Mutational analysis of a minibinder against YabP

The target was the bacterial sporulation protein YabP.

Target sequence: MAEEKKKGRHTLNMEERERVRIGGVMEVLSFDEDGIMMETTCGLLLLKGAGMHIGKLDLEAGDVVVDGSIDSMTYSDGTLAEKHSILGRLFR

Starting binder sequence: SEKEAKARAIFLEFKPEARRIALKLQKKLEKFGDDDSEEARRERREIYREHRAAVAEFEKALDALN

Predicted complex (target, then binder):
């Protein structure tokens, strides 16, 4: 029970640039094949790539698995301005 | 500033909706697993469409601040 509630610790493990396992996920804000945006306990995380999709999701545990072709991973410290800038593809 | 406060409020309203849709996706992934059938693909497309609609409403609210 306690192990299912490990949102406080953020982890990220990528295999072959085709699979990313992410822990410490608080919210999944946006998801499409070009980009997936998540709030984590260590800031806002943007994954960019091609053919991406969420393969597994457990928001109670804070775990997400993304499959696809991964091009970049970008963190922001979570200021409102940074959140707005990172979501800029969604705003413009 | 006032614009920043309003934008923050709009984002805070968006987060619960984004969470609701993500939970729907979670349930579909648990139901279908690796199923690649037309039904499983249709179910996922429906969730992604609902998500795009929620993002569009969020963007519209932010645009109204200008």
């Amino acid at each position: 029970m306690a192990e299912e509630k490990k949102k406080g610790r953020h982890t990220l493990n990528m295999e072959e640039r085709e699979r990313v396992r992410i822990g410490g996920v608080m919210e999944v804000l946006s998801f499409d094949e070009d980009g997936i945006m998540m709030e984590t306990t260590c800031g806002l995380l943007l994954l960019k790539g091609a053919g991406m999709h969420i393969g597994k999701l457990d928001l109670e545990a804070g775990d997400v698995v993304v499959d696809g072709s991964i091009d970049s991973m970008t963190y922001s410290d979570g200021t409102l301005a940074e959140k707005h800038s990172i979501l800029g593809r969604l705003f413009r | 500033s006032e614009k920043e406060a309003k934008a923050r409020a709009i984002f805070l309203e968006f987060k619960p909706e984004a969470r609701r849709i993500a939970l729907k996706l979670q349930k579909k992934l648990e139901k279908f697993g690796d199923d690649d059938s037309e039904e499983a693909r249709r179910e996922r497309r429906e969730i992604y469409r609902e998500h795009r609609a929620a993002v569009a409403e969020f963007e519209k609210a932010l645009d109204a601040l200008n």

All structures and binding effects described here were predicted by computation, and none was measured.

When E4D/Q26I was introduced into the starting design, the initial template, the predicted complex was far weaker. Binder Gln26, on the first helix, had lain against target Leu57 and Asp58 and hydrogen-bonded to the backbone of Leu59, whereas binder Glu4 had only grazed target Leu80. The variant could not be placed reliably. An isoleucine side chain cannot form that hydrogen bond, which made Q26I the likelier cause.

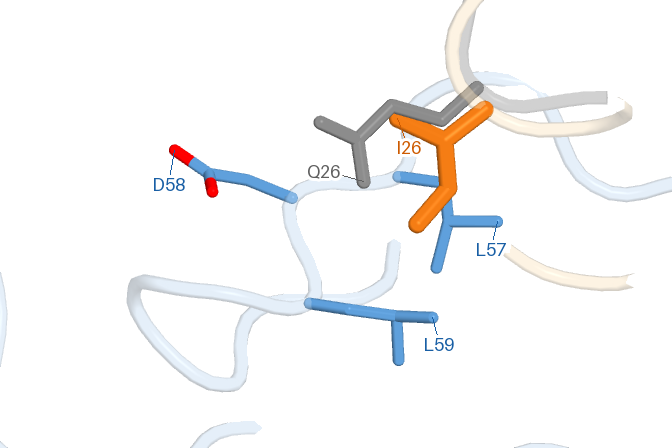
Q26I overlaid on the template's pose, with the old side chain in gray, the new one in orange and target Leu57, Asp58 and Leu59 in blue. Here and below, any dashes link polar atoms that lie close in one sampled model; the description keeps to bonds found in a majority of the models.

The modelled interface after R8K/F11Y was about as stable as before, and the template was kept. Binder Lys8 retained little of the arginine's packing against target Leu80. Binder Tyr11 still met target Leu29, but exchanged the contact with Lys83 for a hydrogen bond to Glu39. The new bond may have offset the lost packing, or neither change may have mattered much.

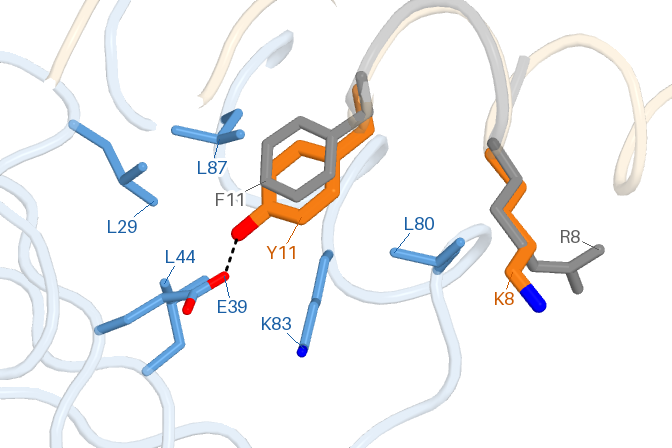
F11Y and R8K among target Leu29, Glu39, Leu80 and Lys83.

Set against the template, the R19Q/L25F variant was far inferior in predicted binding. Binder Arg19, although close to the like-charged target Lys7, had formed a salt bridge with Glu27 and a hydrogen bond to the backbone of Met26. The shorter, neutral glutamine kept only the packing on Glu27. Binder Phe25 touched target Phe31 and Ile54 as leucine had, so the lost polar contacts offered the readier explanation, though the larger ring may also have fitted poorly.

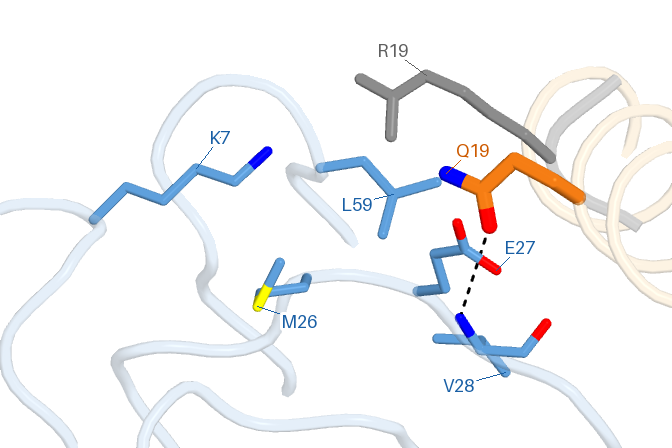
R19Q beside target Lys7, Met26 and Glu27.

With E4R/R19M applied, predicted binding was reduced. Binder Arg4 found no lasting partner, and Met19 lay against target Glu27 without the salt bridge or the backbone bond. Elsewhere, binder Lys15 formed its own salt bridge to Glu27 and binder Ile21 reached target Phe31, while binder Phe14 left target Leu29. The substitute bridge may have softened the loss of the arginine, but the template was unchanged.

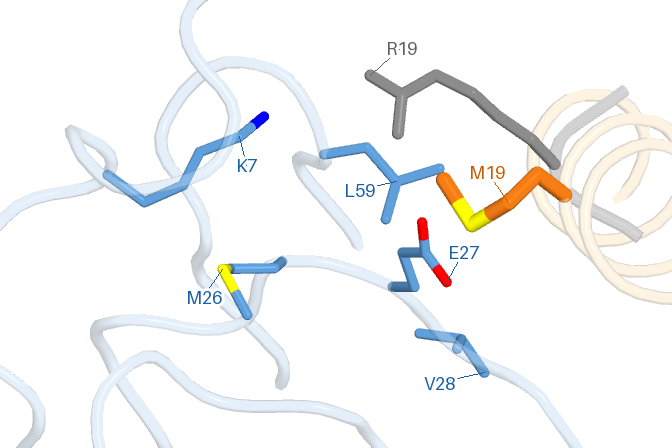
R19M with target Lys7, Met26 and Glu27.

The A7I/R8F variant roughly matched the template in predicted affinity and was not adopted. Binder Ile7 reached target His84, where alanine had only brushed Leu80, and binder Phe8 took over the arginine's packing on Leu80. Binder Ile21 also gained contact with target Phe31. Extra hydrophobic bulk facing this part of the target's helical region thus seemed to bring little.

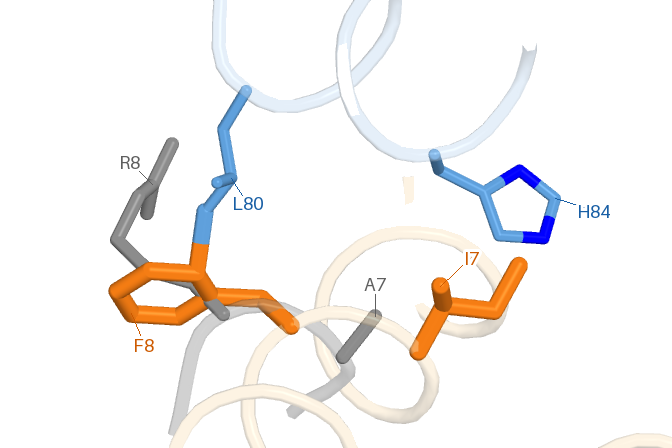
R8F and A7I near target Leu80 and His84.

A22Q/D63E was tried next, and modelled binding dropped. Binder Ala22 had sat in light contact with target Val28, Leu57 and Leu59. Glutamine there hydrogen-bonded to target Glu27 and the Val28 backbone, but binder Arg19 lost its packing on Glu27 and binder Phe14 its packing on target Leu29. Since binder Glu63 merely grazed target Arg92, the larger residue at 22 had probably disturbed its neighbours more than its new bonds could repay.

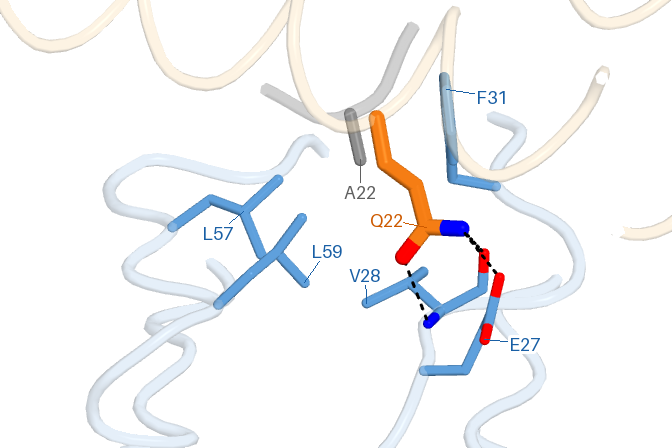
A22Q among target Glu27, Val28, Leu57 and Leu59.

When L23F/L25E/F58A/L62A was introduced, the computed complex was far weaker, and no dependable binding mode emerged. In the template, binder Leu23 had rested on target Leu59, Leu25 on Phe31 and Ile54, Phe58 on Leu87, and Leu62 on Phe91. The mutations enlarged the first of these side chains, charged the second and truncated the other two. Burying a carboxylate and removing hydrophobic surface are both usually costly, but their effects could not be separated.

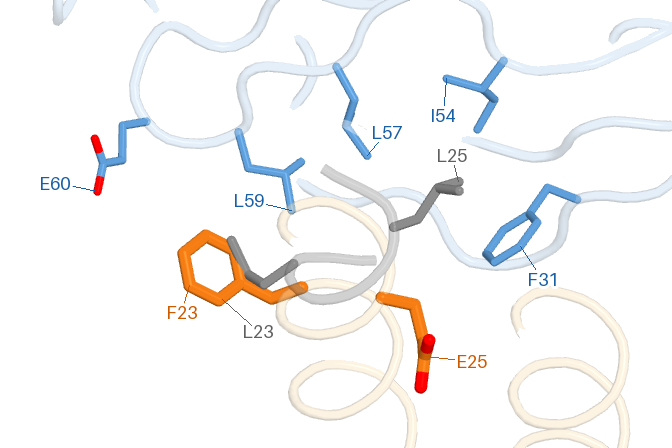
L25E and L23F overlaid on the template's pose, with target Phe31, Ile54 and Leu59.

The interface after F14I/A22I was predicted to be much less stable, and its geometry was uncertain. Binder Phe14 had covered target Leu29, while Ala22 had faced target Val28, Leu57 and Leu59. A polar and a hydrophobic enlargement of Ala22 had now both accompanied losses, suggesting limited room there, although neither was tested alone.

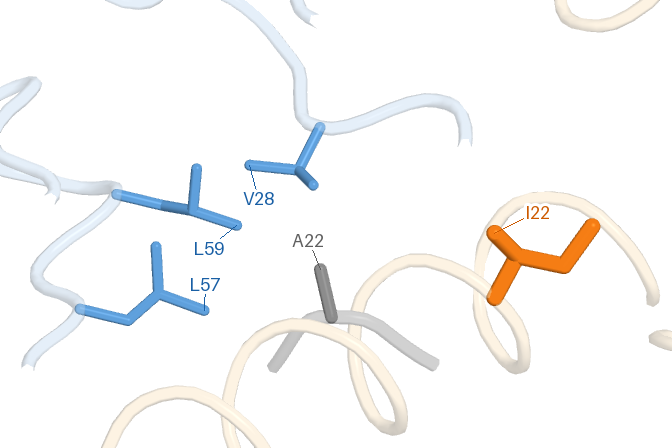
A22I overlaid on the template's pose, with target Val28, Leu57 and Leu59.

Compared with the template, still the starting design, I47V/E59I was superior in predicted binding and replaced it. Binder Glu59, on the second helix, had lain against target Phe91, whereas isoleucine settled on Leu87 and Gly88. Binder Leu29, Arg52 and Val55 gained contacts with target Gly55, Phe91 and Leu87, respectively. Binder position 47 touched target Phe31 only lightly, before and after. A nonpolar residue at 59 plausibly suited this hydrophobic helical face, though the gain belonged to the pair.

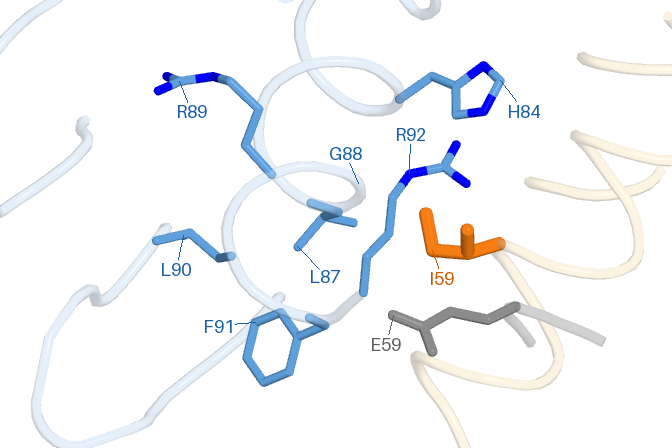
E59I beside target Leu87, Gly88 and Phe91.

With Q26R/I59N applied to the new template, expected binding was greatly reduced, and the variant had no well-defined position on the target. The mutations replaced both the glutamine bonded to the target Leu59 backbone and the isoleucine lying on target Leu87 and Gly88. Arginine can donate hydrogen bonds, but its greater length may have been incompatible with the glutamine's geometry.

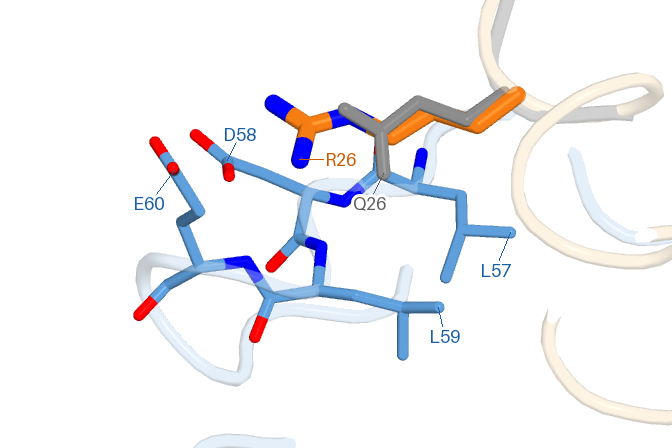
Q26R overlaid on the template's pose, with target Leu57, Asp58 and Leu59.

The A7I/Q26R/H51L/L62A variant showed a large loss of predicted affinity and likewise could not be placed with confidence. Binder His51 had contacted target Ser30, Phe31 and Phe91 and hydrogen-bonded to the Phe31 backbone, while binder Leu62 had rested on target His84 in this template. A7I had been tolerated earlier, so suspicion fell on the replacement of two backbone-binding side chains, Gln26 and His51, and on the shortening of Leu62.

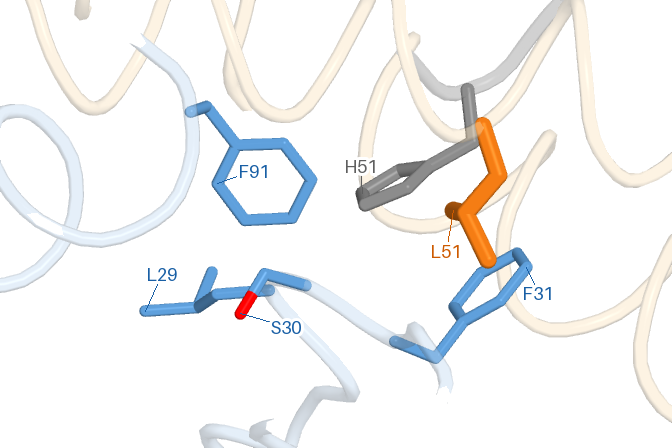
H51L overlaid on the template's pose, with target Ser30, Phe31 and Phe91.

In the trial of L23M/L29Q/R44D/D63S, modelled binding fell sharply. Binder Met23 preserved the contact with target Leu59, and position 44 had no steady partner. Binder Gln29 traded the leucine's packing along target Ile54, Gly55 and Lys56 for hydrogen bonds to the backbones of Ile54 and Leu57. Binder Ser63 lost the hydrogen bond to target His84 and the salt bridge to Arg92 that aspartate made in this template, and contacts with target Lys83, Leu87 and Gly88 also thinned. The new bonds apparently did not cover these losses.

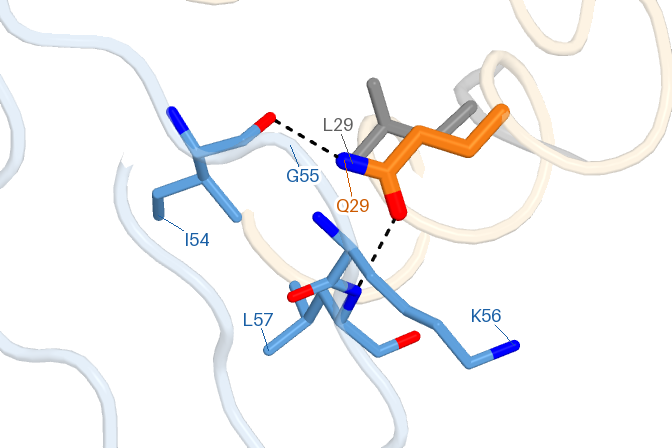
L29Q alongside target Ile54, Gly55, Lys56 and Leu57.

When Q26M/I59E was introduced, the predicted complex was far weaker and lacked a reliable structure. Glutamate at binder position 59 had been compatible with a defined interface in the starting design, which pointed to Q26M. Methionine resembles glutamine in size but lacks its amide, so the hydrogen bond to the target Leu59 backbone appeared to matter more than filling the space.

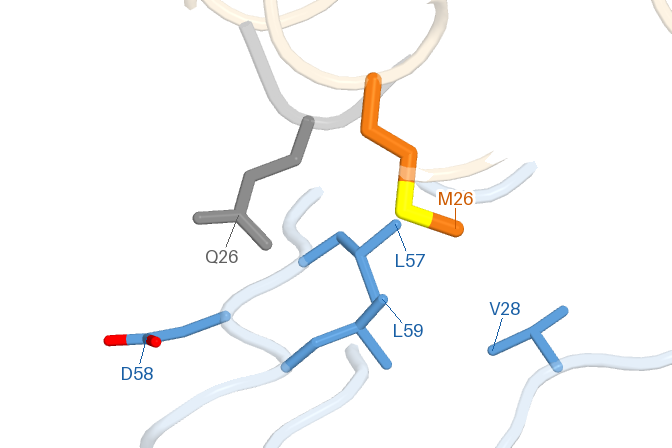
Q26M overlaid on the template's pose, with target Leu57, Asp58 and Leu59.

The interface after H51S/V55I was computed to be more stable, and this variant became the template. Binder Ser51 kept the hydrogen bond to the target Phe31 backbone while giving up the histidine's packing on Ser30 and Phe91. Binder Ile55 reached Ser30 in addition to Leu87 and Phe91. Among other shifts, binder Arg52 moved from target Phe91 to Asp32 and binder Phe14 regained target Leu29, although binder Arg19 lost its bond to Met26 and Phe11 its contact with Lys83. A smaller polar residue at 51 may have let the helix sit more favorably against the target strand.

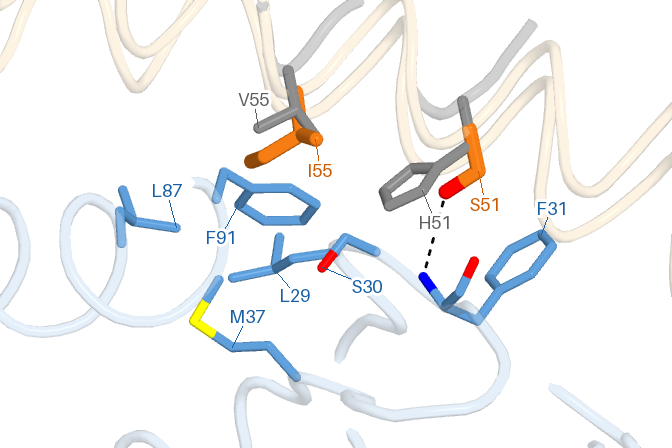
H51S and V55I with target Ser30, Phe31, Leu87 and Phe91.

Set against that template, K6L/R44V/I55V/L62M was superior in predicted binding and was carried forward. Binder Val55 held the same target partners as isoleucine, Ser30, Leu87 and Phe91, implying that the larger residue was dispensable. Binder Met62 lay on target His84 as leucine had, and positions 6 and 44 made no persistent contact. Elsewhere, binder Phe11, Lys15 and Ile59 gained packing on target Lys83, Glu27 and Gly88, respectively. Contacts at the mutated sites did not explain the improvement.

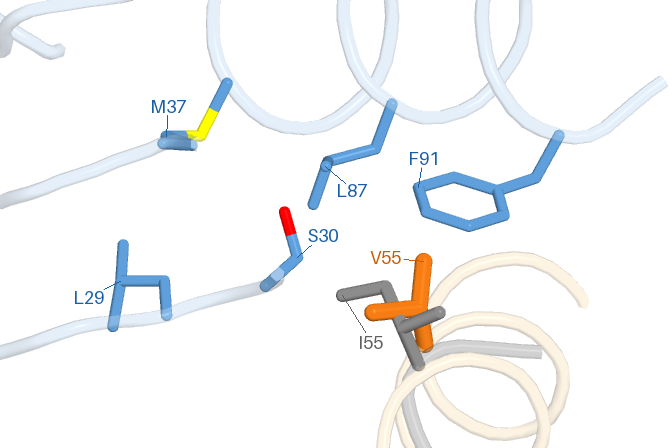
I55V among target Ser30, Leu87 and Phe91.

With S51N/I59E applied, predicted binding was about maintained, and the template stood. Binder Asn51 hydrogen-bonded to the backbone of target Leu29 as well as Phe31, whereas binder Glu59 gave up the packing on Leu87 and Gly88 and only skimmed His84 and Phe91. Binder Glu4 gained a contact with target Thr79, while binder Phe11, Lys15 and Ile21 lost some packing. Better bonding to the strand may have balanced poorer packing on the helical face.

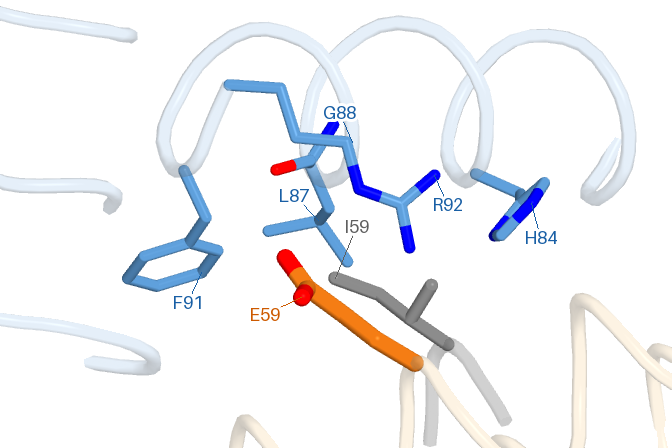
I59E near target His84, Leu87, Gly88 and Phe91.

The best design overall was therefore the template from the fifteenth trial. It differed from the start by K6L/R44V/I47V/H51S/E59I/L62M and was predicted to bind far better, with a confidently modelled interface.

Final binder sequence: SEKEALARAIFLEFKPEARRIALKLQKKLEKFGDDDSEEARREVREVYRESRAAVAEFIKAMDALN

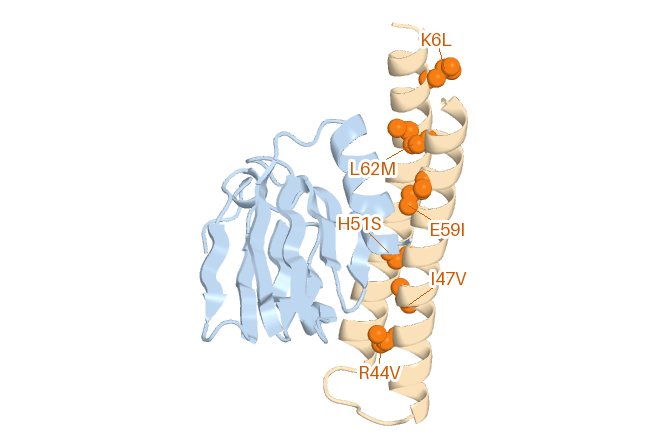
The whole final complex, with the target in pale blue, the binder in pale orange and the side chains that differ from the start as orange spheres.

Taken together, the predictions favored a binder that combined hydrogen bonds to the target's backbone with hydrophobic packing. The polar anchors were Gln26, bonded to target Leu59, a hydrogen-bonding residue such as serine or asparagine at 51, bonded to target Phe31, and Arg19, engaging target Met26 and Glu27. In the final model, binder Tyr48 also bonded to the target Ile54 backbone, and binder Lys15, Arg52 and Asp63 paired with the opposite charges of target Glu39, Asp32 and Arg92. Nonpolar residues at binder positions 11, 14, 23, 25 and 29 covered target Leu29, Phe31, Ile54 and Leu59, while those at 55, 58, 59 and 62 met the helical face formed by target His84, Leu87 and Phe91.

The predictions disfavored replacing Gln26 or Arg19, enlarging Ala22, placing polar or charged residues at binder positions 25 and 29, and shortening the side chains at 58, 62 and 63. Because every trial combined mutations, these preferences remained inferences, the best supported being that for glutamine at 26. New hydrogen bonds brought no predicted benefit in the variants that gave up existing packing to form them.